# Nanobody substitutions against a winged helix-turn-helix protein

The target is a winged helix-turn-helix domain-containing protein from the Terrabacteria group.

Target sequence: MLTVGDLTLDPATRAVARGGEPIALRPKEHALLELFMRRPGEVLERAEILDKVWDLHFDGMSNVVDSHVKSLRSKIGKDKIETVWRVGYRLLP

Starting nanobody, numbered sequentially: DVQLQASGGGSVQAGGSLRLSCVASQNIFPIMVSGWYRQVPGSQRERVALIDDDRISYAGSVEGRFTISRDNAKNSIYLQMNNLKPEDSAVYYCRAVSDYDYWGQGTQVTVSS

Predicted structure:
Amino acid sequence: MLTVGDLTLDPATRAVARGGEPIALRPKEHALLELFMRRPGEVLERAEILDKVWDLHFDGMSNVVDSHVKSLRSKIGKDKIETVWRVGYRLLP
Amino acid sequence: DVQLQASGGGSVQAGGSLRLSCVASQNIFPIMVSGWYRQVPGSQRERVALIDDDRISYAGSVEGRFTISRDNAKNSIYLQMNNLKPEDSAVYYCRAVSDYDYWGQGTQVTVSS
Repeated sequence: MLTVGDLTLDPATRAVARGGEPIALRPKEHALLELFMRRPGEVLERAEILDKVWDLHFDGMSNVVDSHVKSLRSKIGKDKIETVWRVGYRLLP
Repeated sequence: DVQLQASGGGSVQAGGSLRLSCVASQNIFPIMVSGWYRQVPGSQRERVALIDDDRISYAGSVEGRFTISRDNAKNSIYLQMNNLKPEDSAVYYCRAVSDYDYWGQGTQVTVSS
């Protein structure tokens, strides 16, 4: 069971909740959130996110990371994930 | 569900050309990162070429010789392989990924010296 702020994620059941309310995530949204929740407060570079979640090497120029962060923000709260300009993203504790 | 069908492999002599095709059962390529990987038995799968919107990335070993393209009307991506070398011999797999991860069954490319 991972907990960061009011977010909870159970890797065994794949259940995700915010403040106790269940959140439905698509597979890569779930994988992305789990990556963030295992390293809260850490800046994750786009290339690392792309590699870890998508198994892709795209020289850091793929839009798939940015589009999934946008989708994830709409589901977990827009202030939960900070953009670190020219680097990547981090989940705020 | 979505299926990817790869074809166009075969045997050619070094310096030759082949064109691989990958057809999707649904119109997925416009919204997914897609491309080609290859694998030699006993080795890890290797990225060859990827396309995401207008962005294309090639492995250094194939840059300048291979060209990836996409035809959304035919639900297809292609890999034009020119100036083939024996080290290009492998099973080539197409892939499409976004929220879901789809792989084709592969097509064998064999390049003789």

Every structure and outcome here comes from computational prediction, not measurement.

## Around the target's Leu56–Asn63 loop

Problem 1. Binder Asp52 touches target Phe58 and hydrogen-bonds to Ser62 and Asn63. Binder Asp53 also bonds to target Asn63, while Asp101 grazes target Lys28. Is D52N+D53W+D101I an upgrade?

Solution. No, it is a large predicted downgrade, with no reliable pose. Three acids disappear together, so none can be blamed individually.

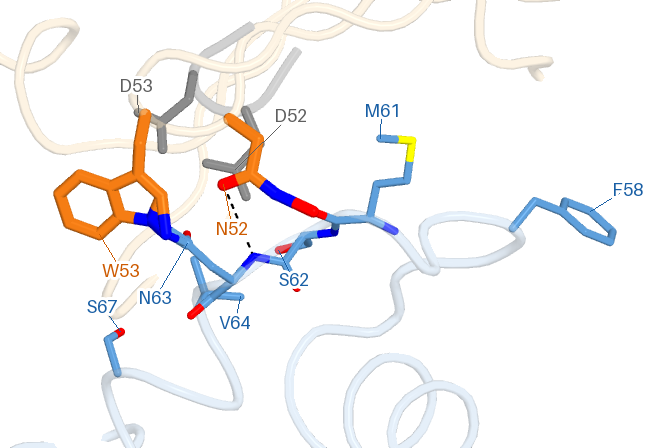
D52N and D53W near target Phe58, Ser62 and Asn63, with old side chains gray, new ones orange and target residues blue. These views use one predicted model apiece and draw its polar contacts as dashes; the description keeps to bonds found in a majority of the models.

Problem 2. Binder Arg55 lies against target Phe58 and Met61, bonding to the latter's backbone. Does R55P strengthen binding?

Solution. No, predicted binding weakens and the pose becomes uncertain. Proline cannot donate a hydrogen bond and may distort CDR2.

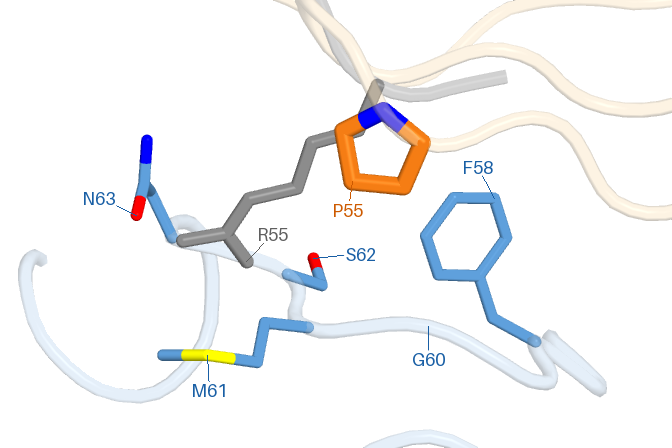
R55P near target Phe58 and Met61.

Problem 3. Binder Asp52 bonds to target Ser62 and Asn63, Val97 touches target Trp54 and Leu56, and Tyr100 meets target Pro27. Could D52E+V97M+Y100F boost binding?

Solution. No, predicted binding falls sharply, without a dependable pose. The longer side chains at 52 and 97 may fit poorly.

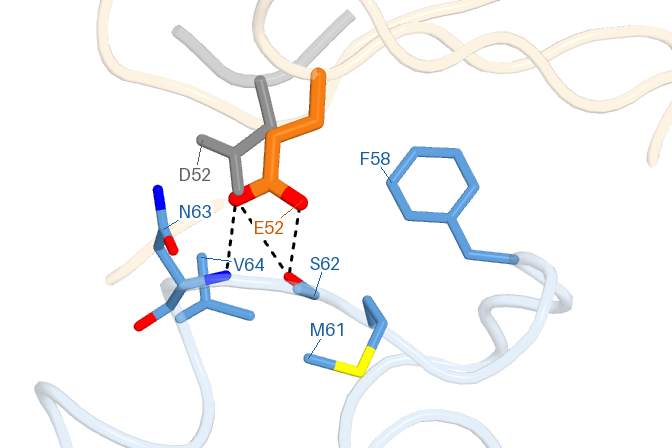
D52E near target Phe58, Ser62 and Asn63.

Problem 4. Binder Val33, in CDR1, rests on target Leu56 and Val64. Does V33W bind less or more tightly than the running best?

Solution. Less tightly, by prediction, and its placement is uncertain. Tryptophan is probably too bulky for this hydrophobic patch.

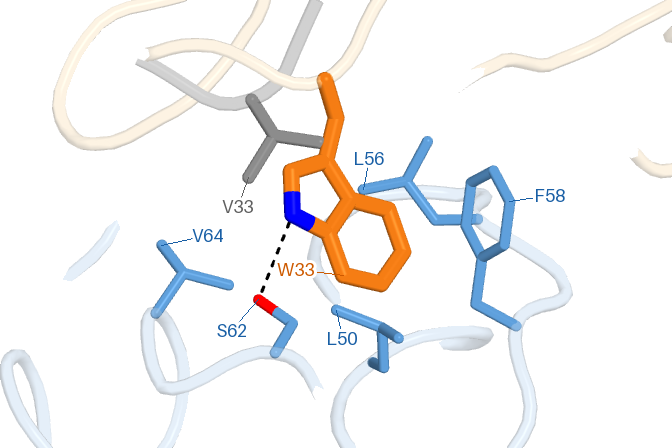
V33W near target Leu56 and Val64.

Problem 5. Binder Leu50 touches target Leu56 and Phe58, Ser57 touches target Phe58, and Val97 meets target Trp54 and Leu56. Should L50F+S57A+V97A go into affinity maturation?

Solution. No, it is predicted to undermine binding, and no clear pose emerges. The smaller alanines may leave gaps, though no substitution is isolated.

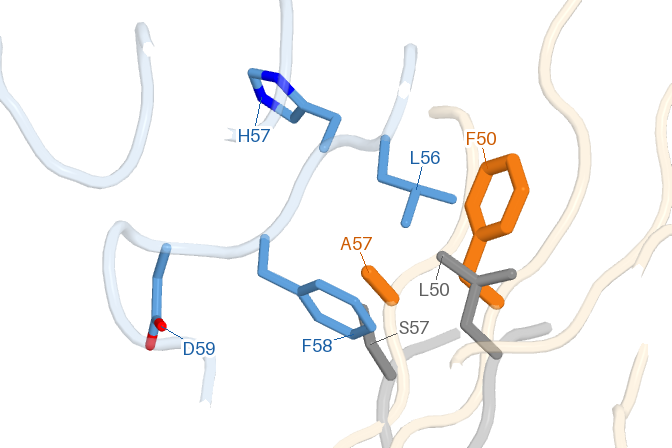
L50F and S57A near target Leu56 and Phe58.

Problem 6. Binder Arg55 contacts target Phe58 and Met61. Is R55T an upgrade?

Solution. No, it is a predicted sideways move, so Arg55 stays. Threonine touches target Phe58 and Gly60 and keeps the bond to Met61's backbone, while binder Ser57 gains one to target Asp59. A positive charge seems dispensable here at this stage.

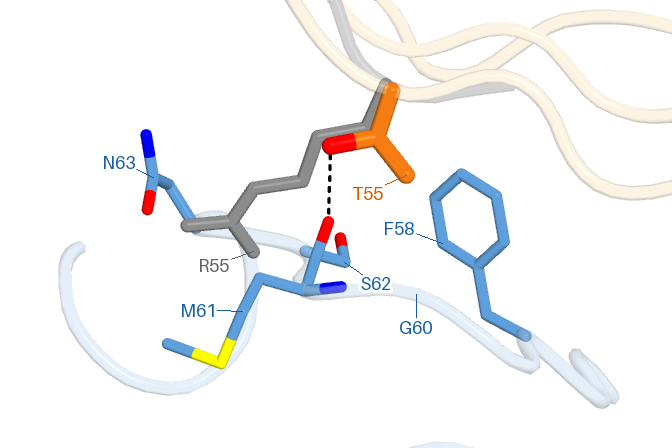
R55T near target Phe58, Gly60 and Met61.

Problem 7. Binder Val33 touches target Leu56 and Val64, Arg55 meets target Phe58 and Met61, and Tyr100 meets target Pro27. Does V33E+R55K+Y100V strengthen binding?

Solution. No, predicted binding is much weaker, with no trustworthy pose. Burying glutamate against hydrophobic residues is a plausible, unproven cause.

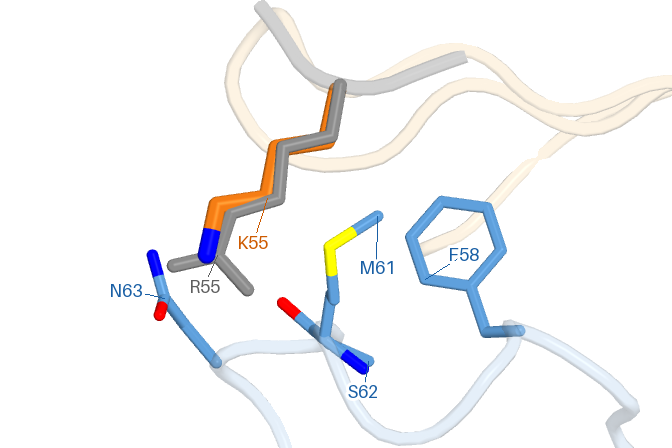
R55K, overlaid on the earlier design's pose, near target Phe58 and Met61.

## CDR3 beside target Arg26 and Trp54

Problem 8. Binder Asp99 forms a salt bridge with target Arg26 and a hydrogen bond with His68, but sits near the like-charged Glu29. Could D99F boost binding?

Solution. No, expected binding drops steeply and the pose is unresolved. Losing the salt bridge and hydrogen bond probably outweighs any relief from repulsion.

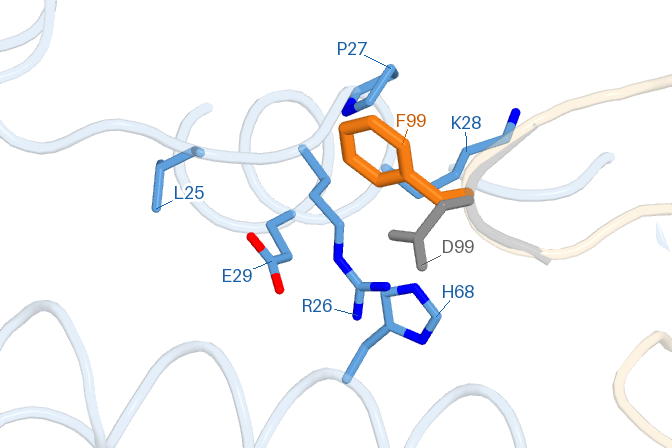
D99F, overlaid on the earlier design's pose, near target Arg26, Glu29 and His68.

Problem 9. Binder Val97 sits against target Trp54 and Leu56. Does V97F bind less or more tightly than the running best?

Solution. Far less tightly, by prediction, with no convincing pose. The site probably lacks room for a ring.

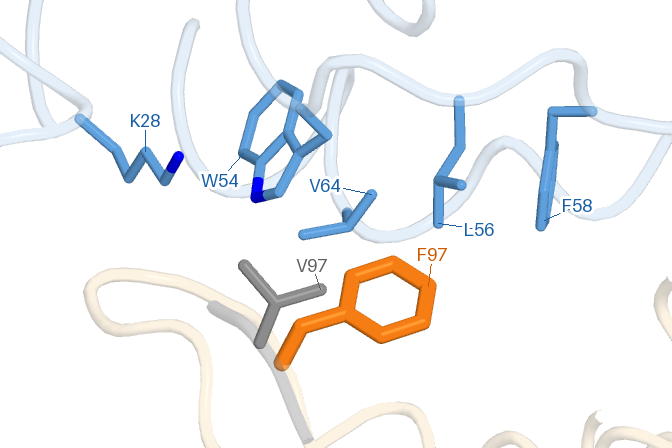
V97F near target Trp54 and Leu56.

Problem 10. Binder Asp52 bonds to target Ser62 and Asn63, Arg95 to the backbone of target Trp54 and Asp55, and Ser98, through its own backbone, to Trp54. Should D52E+R95K+S98T go forward?

Solution. No, predicted binding suffers and the pose is doubtful. Even conservative substitutions alter reach and shape, which may misalign these hydrogen bonds.

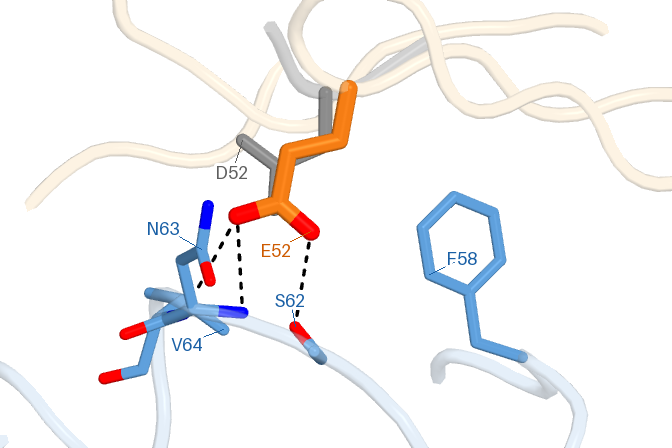
D52E near target Ser62 and Asn63.

## Binder position 50 and the surrounding loops

Problem 11. Binder Val33 touches target Leu56 and Val64, Leu50 touches target Leu56 and Phe58, and Asp53 bonds to target Asn63. Is V33I+L50Y+D53G an upgrade?

Solution. Yes, it is a predicted upgrade and becomes the running best. Ile33 keeps valine's partners. Tyr50 keeps leucine's and also touches target His57, bonding to its backbone. Gly53 makes no lasting contact.

Binder Arg47, in the framework, gains a salt bridge with target Asp55, while the binder's Asp52, Arg95 and Val97 lose target Ser62, Asp55 and Leu56, respectively. Tyrosine's mix of packing and hydrogen bonding may help, but the three substitutions share the credit.

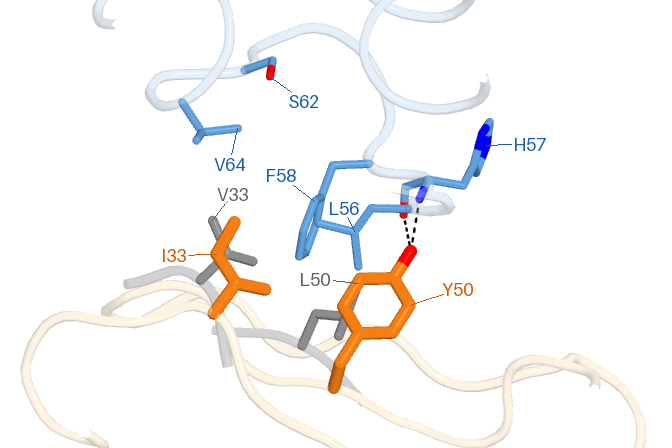
L50Y and V33I near target Leu56, His57, Phe58 and Val64.

Problem 12. Binder Tyr50 spans target Leu56 to Phe58, Asp52 touches Phe58, and Arg95 bonds to target Trp54's backbone near the like-charged Lys28. Does Y50N+D52S+R95W strengthen binding?

Solution. No, predicted binding weakens greatly, leaving no credible pose. Lost aromatic packing at 50 or added bulk at 95 could be responsible.

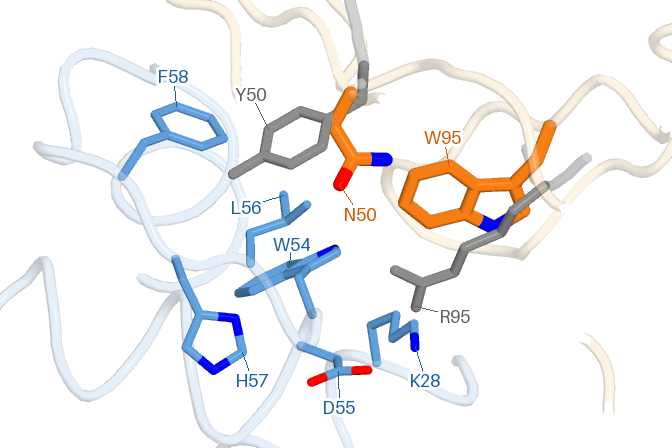
Y50N and R95W near target Lys28, Trp54, Leu56 and His57.

Problem 13. Binder Tyr100 leans on target Pro27. Could Y100A boost binding?

Solution. Yes, predicted binding improves, and Ala100 joins the running best. Alanine makes no consistent target contact here, so the contacts do not explain the gain.

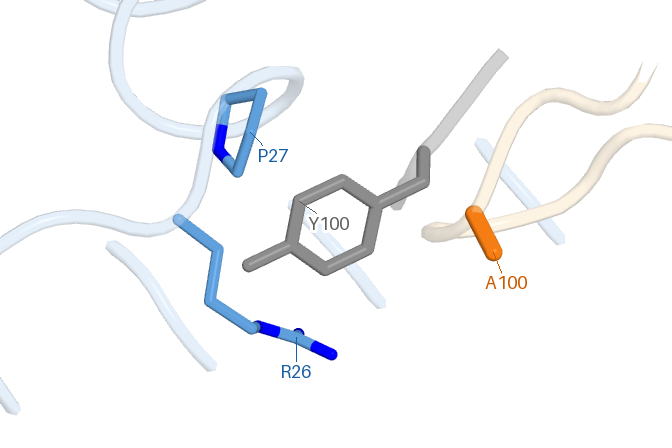
Y100A near target Arg26 and Pro27.

Problem 14. Binder Val97 now touches only target Trp54. Does V97I bind less or more tightly than the running best?

Solution. Far less tightly, by prediction, and it finds no settled pose. One extra carbon is costly, which, with V97F, suggests a very snug site.

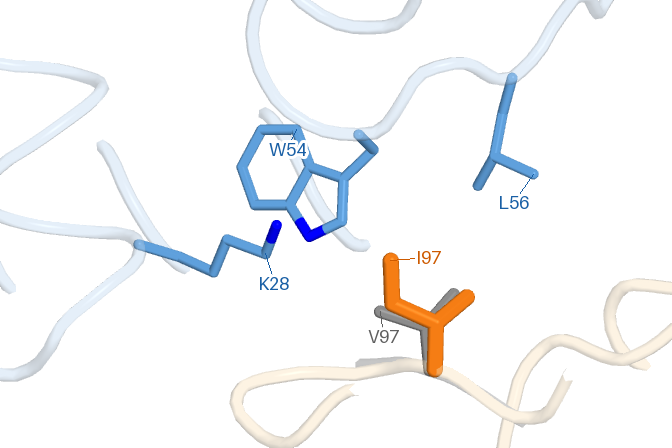
V97I near target Trp54 and Leu56.

Problem 15. Binder Tyr50 and Ser57 both touch target Phe58 and bond to His57's backbone, while Val97 meets target Trp54. Should Y50R+S57N+V97I go forward?

Solution. No, predicted binding falls heavily, without a reliable pose. V97I does that alone, so this step reveals little about the other substitutions.

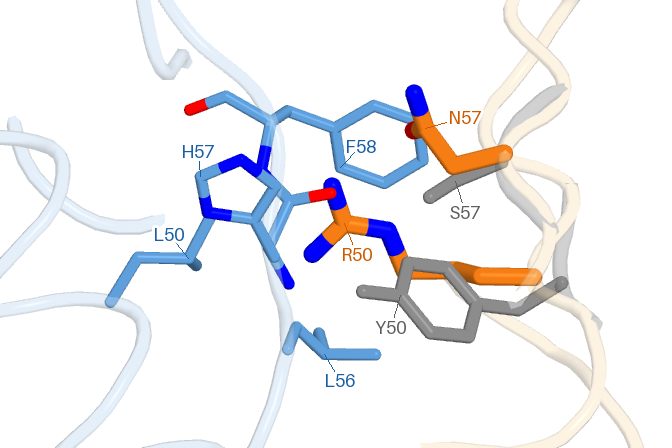
Y50R and S57N, overlaid on the earlier design's pose, near target Leu56, His57 and Phe58.

Problem 16. Binder Tyr50 spans target Leu56 to Phe58, Asp52 touches Phe58, and Ser98's backbone bonds to target Trp54. Is Y50L+D52S+S98D an upgrade?

Solution. No, it is a large predicted downgrade. Ser52 and Asp98 keep those contacts, but Leu50 loses both the packing and the hydrogen bond with target His57. That fits a role for tyrosine, although the other substitutions and contact shifts elsewhere may contribute.

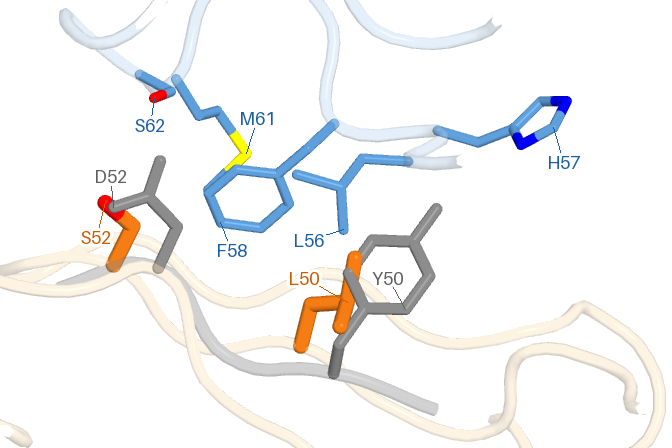
Y50L and D52S near target Leu56, His57 and Phe58.

## CDR3 at the target's His68 helix, and the flanking charges

Problem 17. Binder Ser98 bonds to target Trp54 through its backbone. Does S98W strengthen binding?

Solution. Yes, predicted binding strengthens, and Trp98 enters the running best. It keeps that bond, adds one from its backbone to target His68, and nestles against Asn63, Val64 and His68. The large ring probably covers surface that serine leaves unused.

Binder Arg47 also gains hydrogen bonds to target Asp55 and His57. These gains apparently outweigh binder Asp99's lost bond to His68 and reduced packing by binder Tyr50 and Ser57.

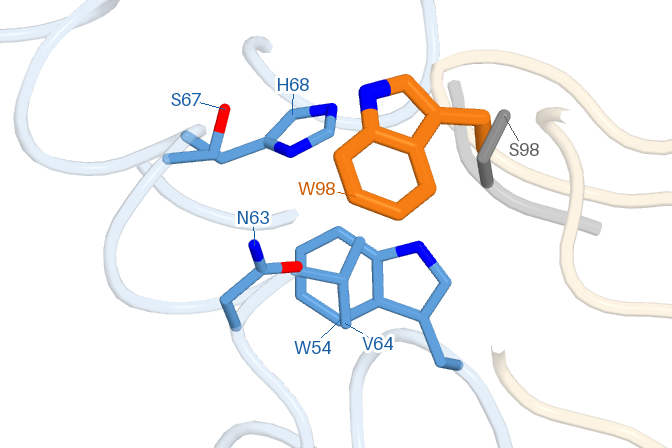
S98W near target Trp54, Asn63, Val64 and His68.

Problem 18. Binder Tyr50 touches target Leu56 and bonds to His57's backbone, Arg55 now forms a salt bridge with target Asp59, and Tyr102 grazes target Arg26. Could Y50R+R55N+Y102L boost binding?

Solution. No, expected binding drops sharply. Arg50 keeps the His57 bond and takes over the salt bridge but leaves Leu56. Asn55 touches target Met61, and Leu102 has no persistent partner. Binder Tyr37 and Arg47 lose bonds to target Asp55, which may account for part of the decline.

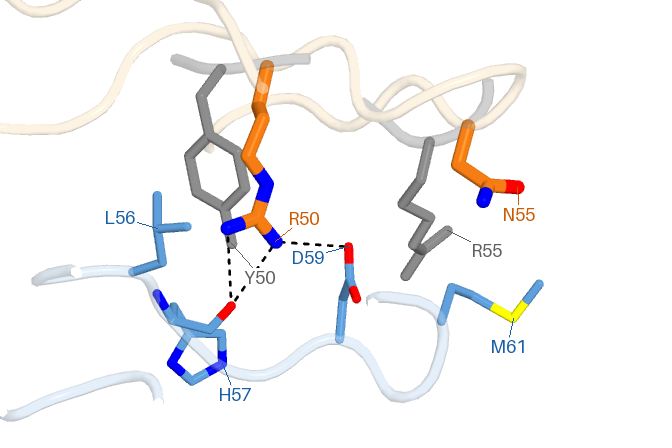
Y50R and R55N near target Leu56, His57, Asp59 and Met61.

Problem 19. Binder Asp99 pairs with target Arg26 and shares a backbone hydrogen bond with Lys28. Does D99K bind less or more tightly than the running best?

Solution. Far less tightly, by prediction, with an uncertain pose. Lysine probably turns attraction to Arg26 into repulsion.

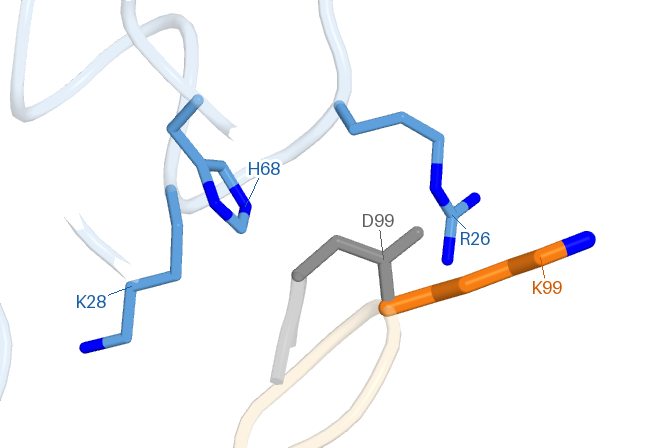
D99K, overlaid on the earlier design's pose, near target Arg26, Lys28 and His68.

## The whole interface

The best design carries V33I+L50Y+D53G+S98W+Y100A. It is predicted to bind far better than the start, with a confidently modelled interface.

Final sequence: DVQLQASGGGSVQAGGSLRLSCVASQNIFPIMISGWYRQVPGSQRERVAYIDGDRISYAGSVEGRFTISRDNAKNSIYLQMNNLKPEDSAVYYCRAVWDADYWGQGTQVTVSS

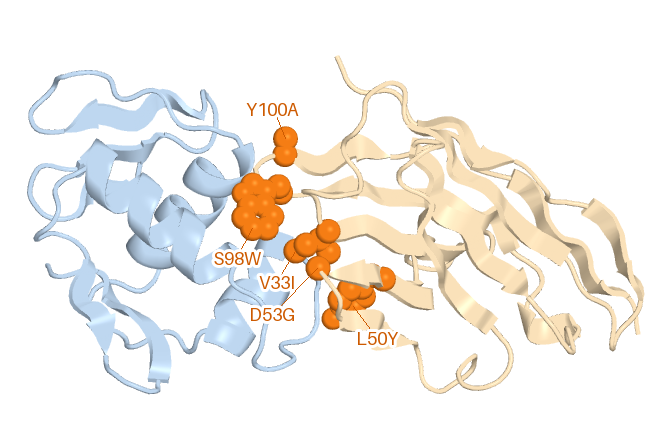
The final complex, with the target pale blue, the binder pale orange and the substituted side chains as orange spheres.

The predictions favor a binder with tryptophan at 98 against target Asn63, Val64 and His68, valine at 97 against Trp54, and aspartate at 99 facing Arg26. Alanine, which touches target Pro27 in the final model, is preferred to tyrosine at 100.

Around target Leu56 and His57, they favor a modest aliphatic side chain at binder position 33 and tyrosine at 50, though Ile33, Tyr50 and Gly53 are supported only as a set. Polar contacts complete the modelled interface: binder Tyr37 and Arg47 with target Asp55, Arg55 with Asp59, Arg95 with Trp54, and Asp101 with Lys28.

The predictions argue against tryptophan at binder position 33, proline at 55, side chains larger than valine at 97, and losing or reversing the charge at 99.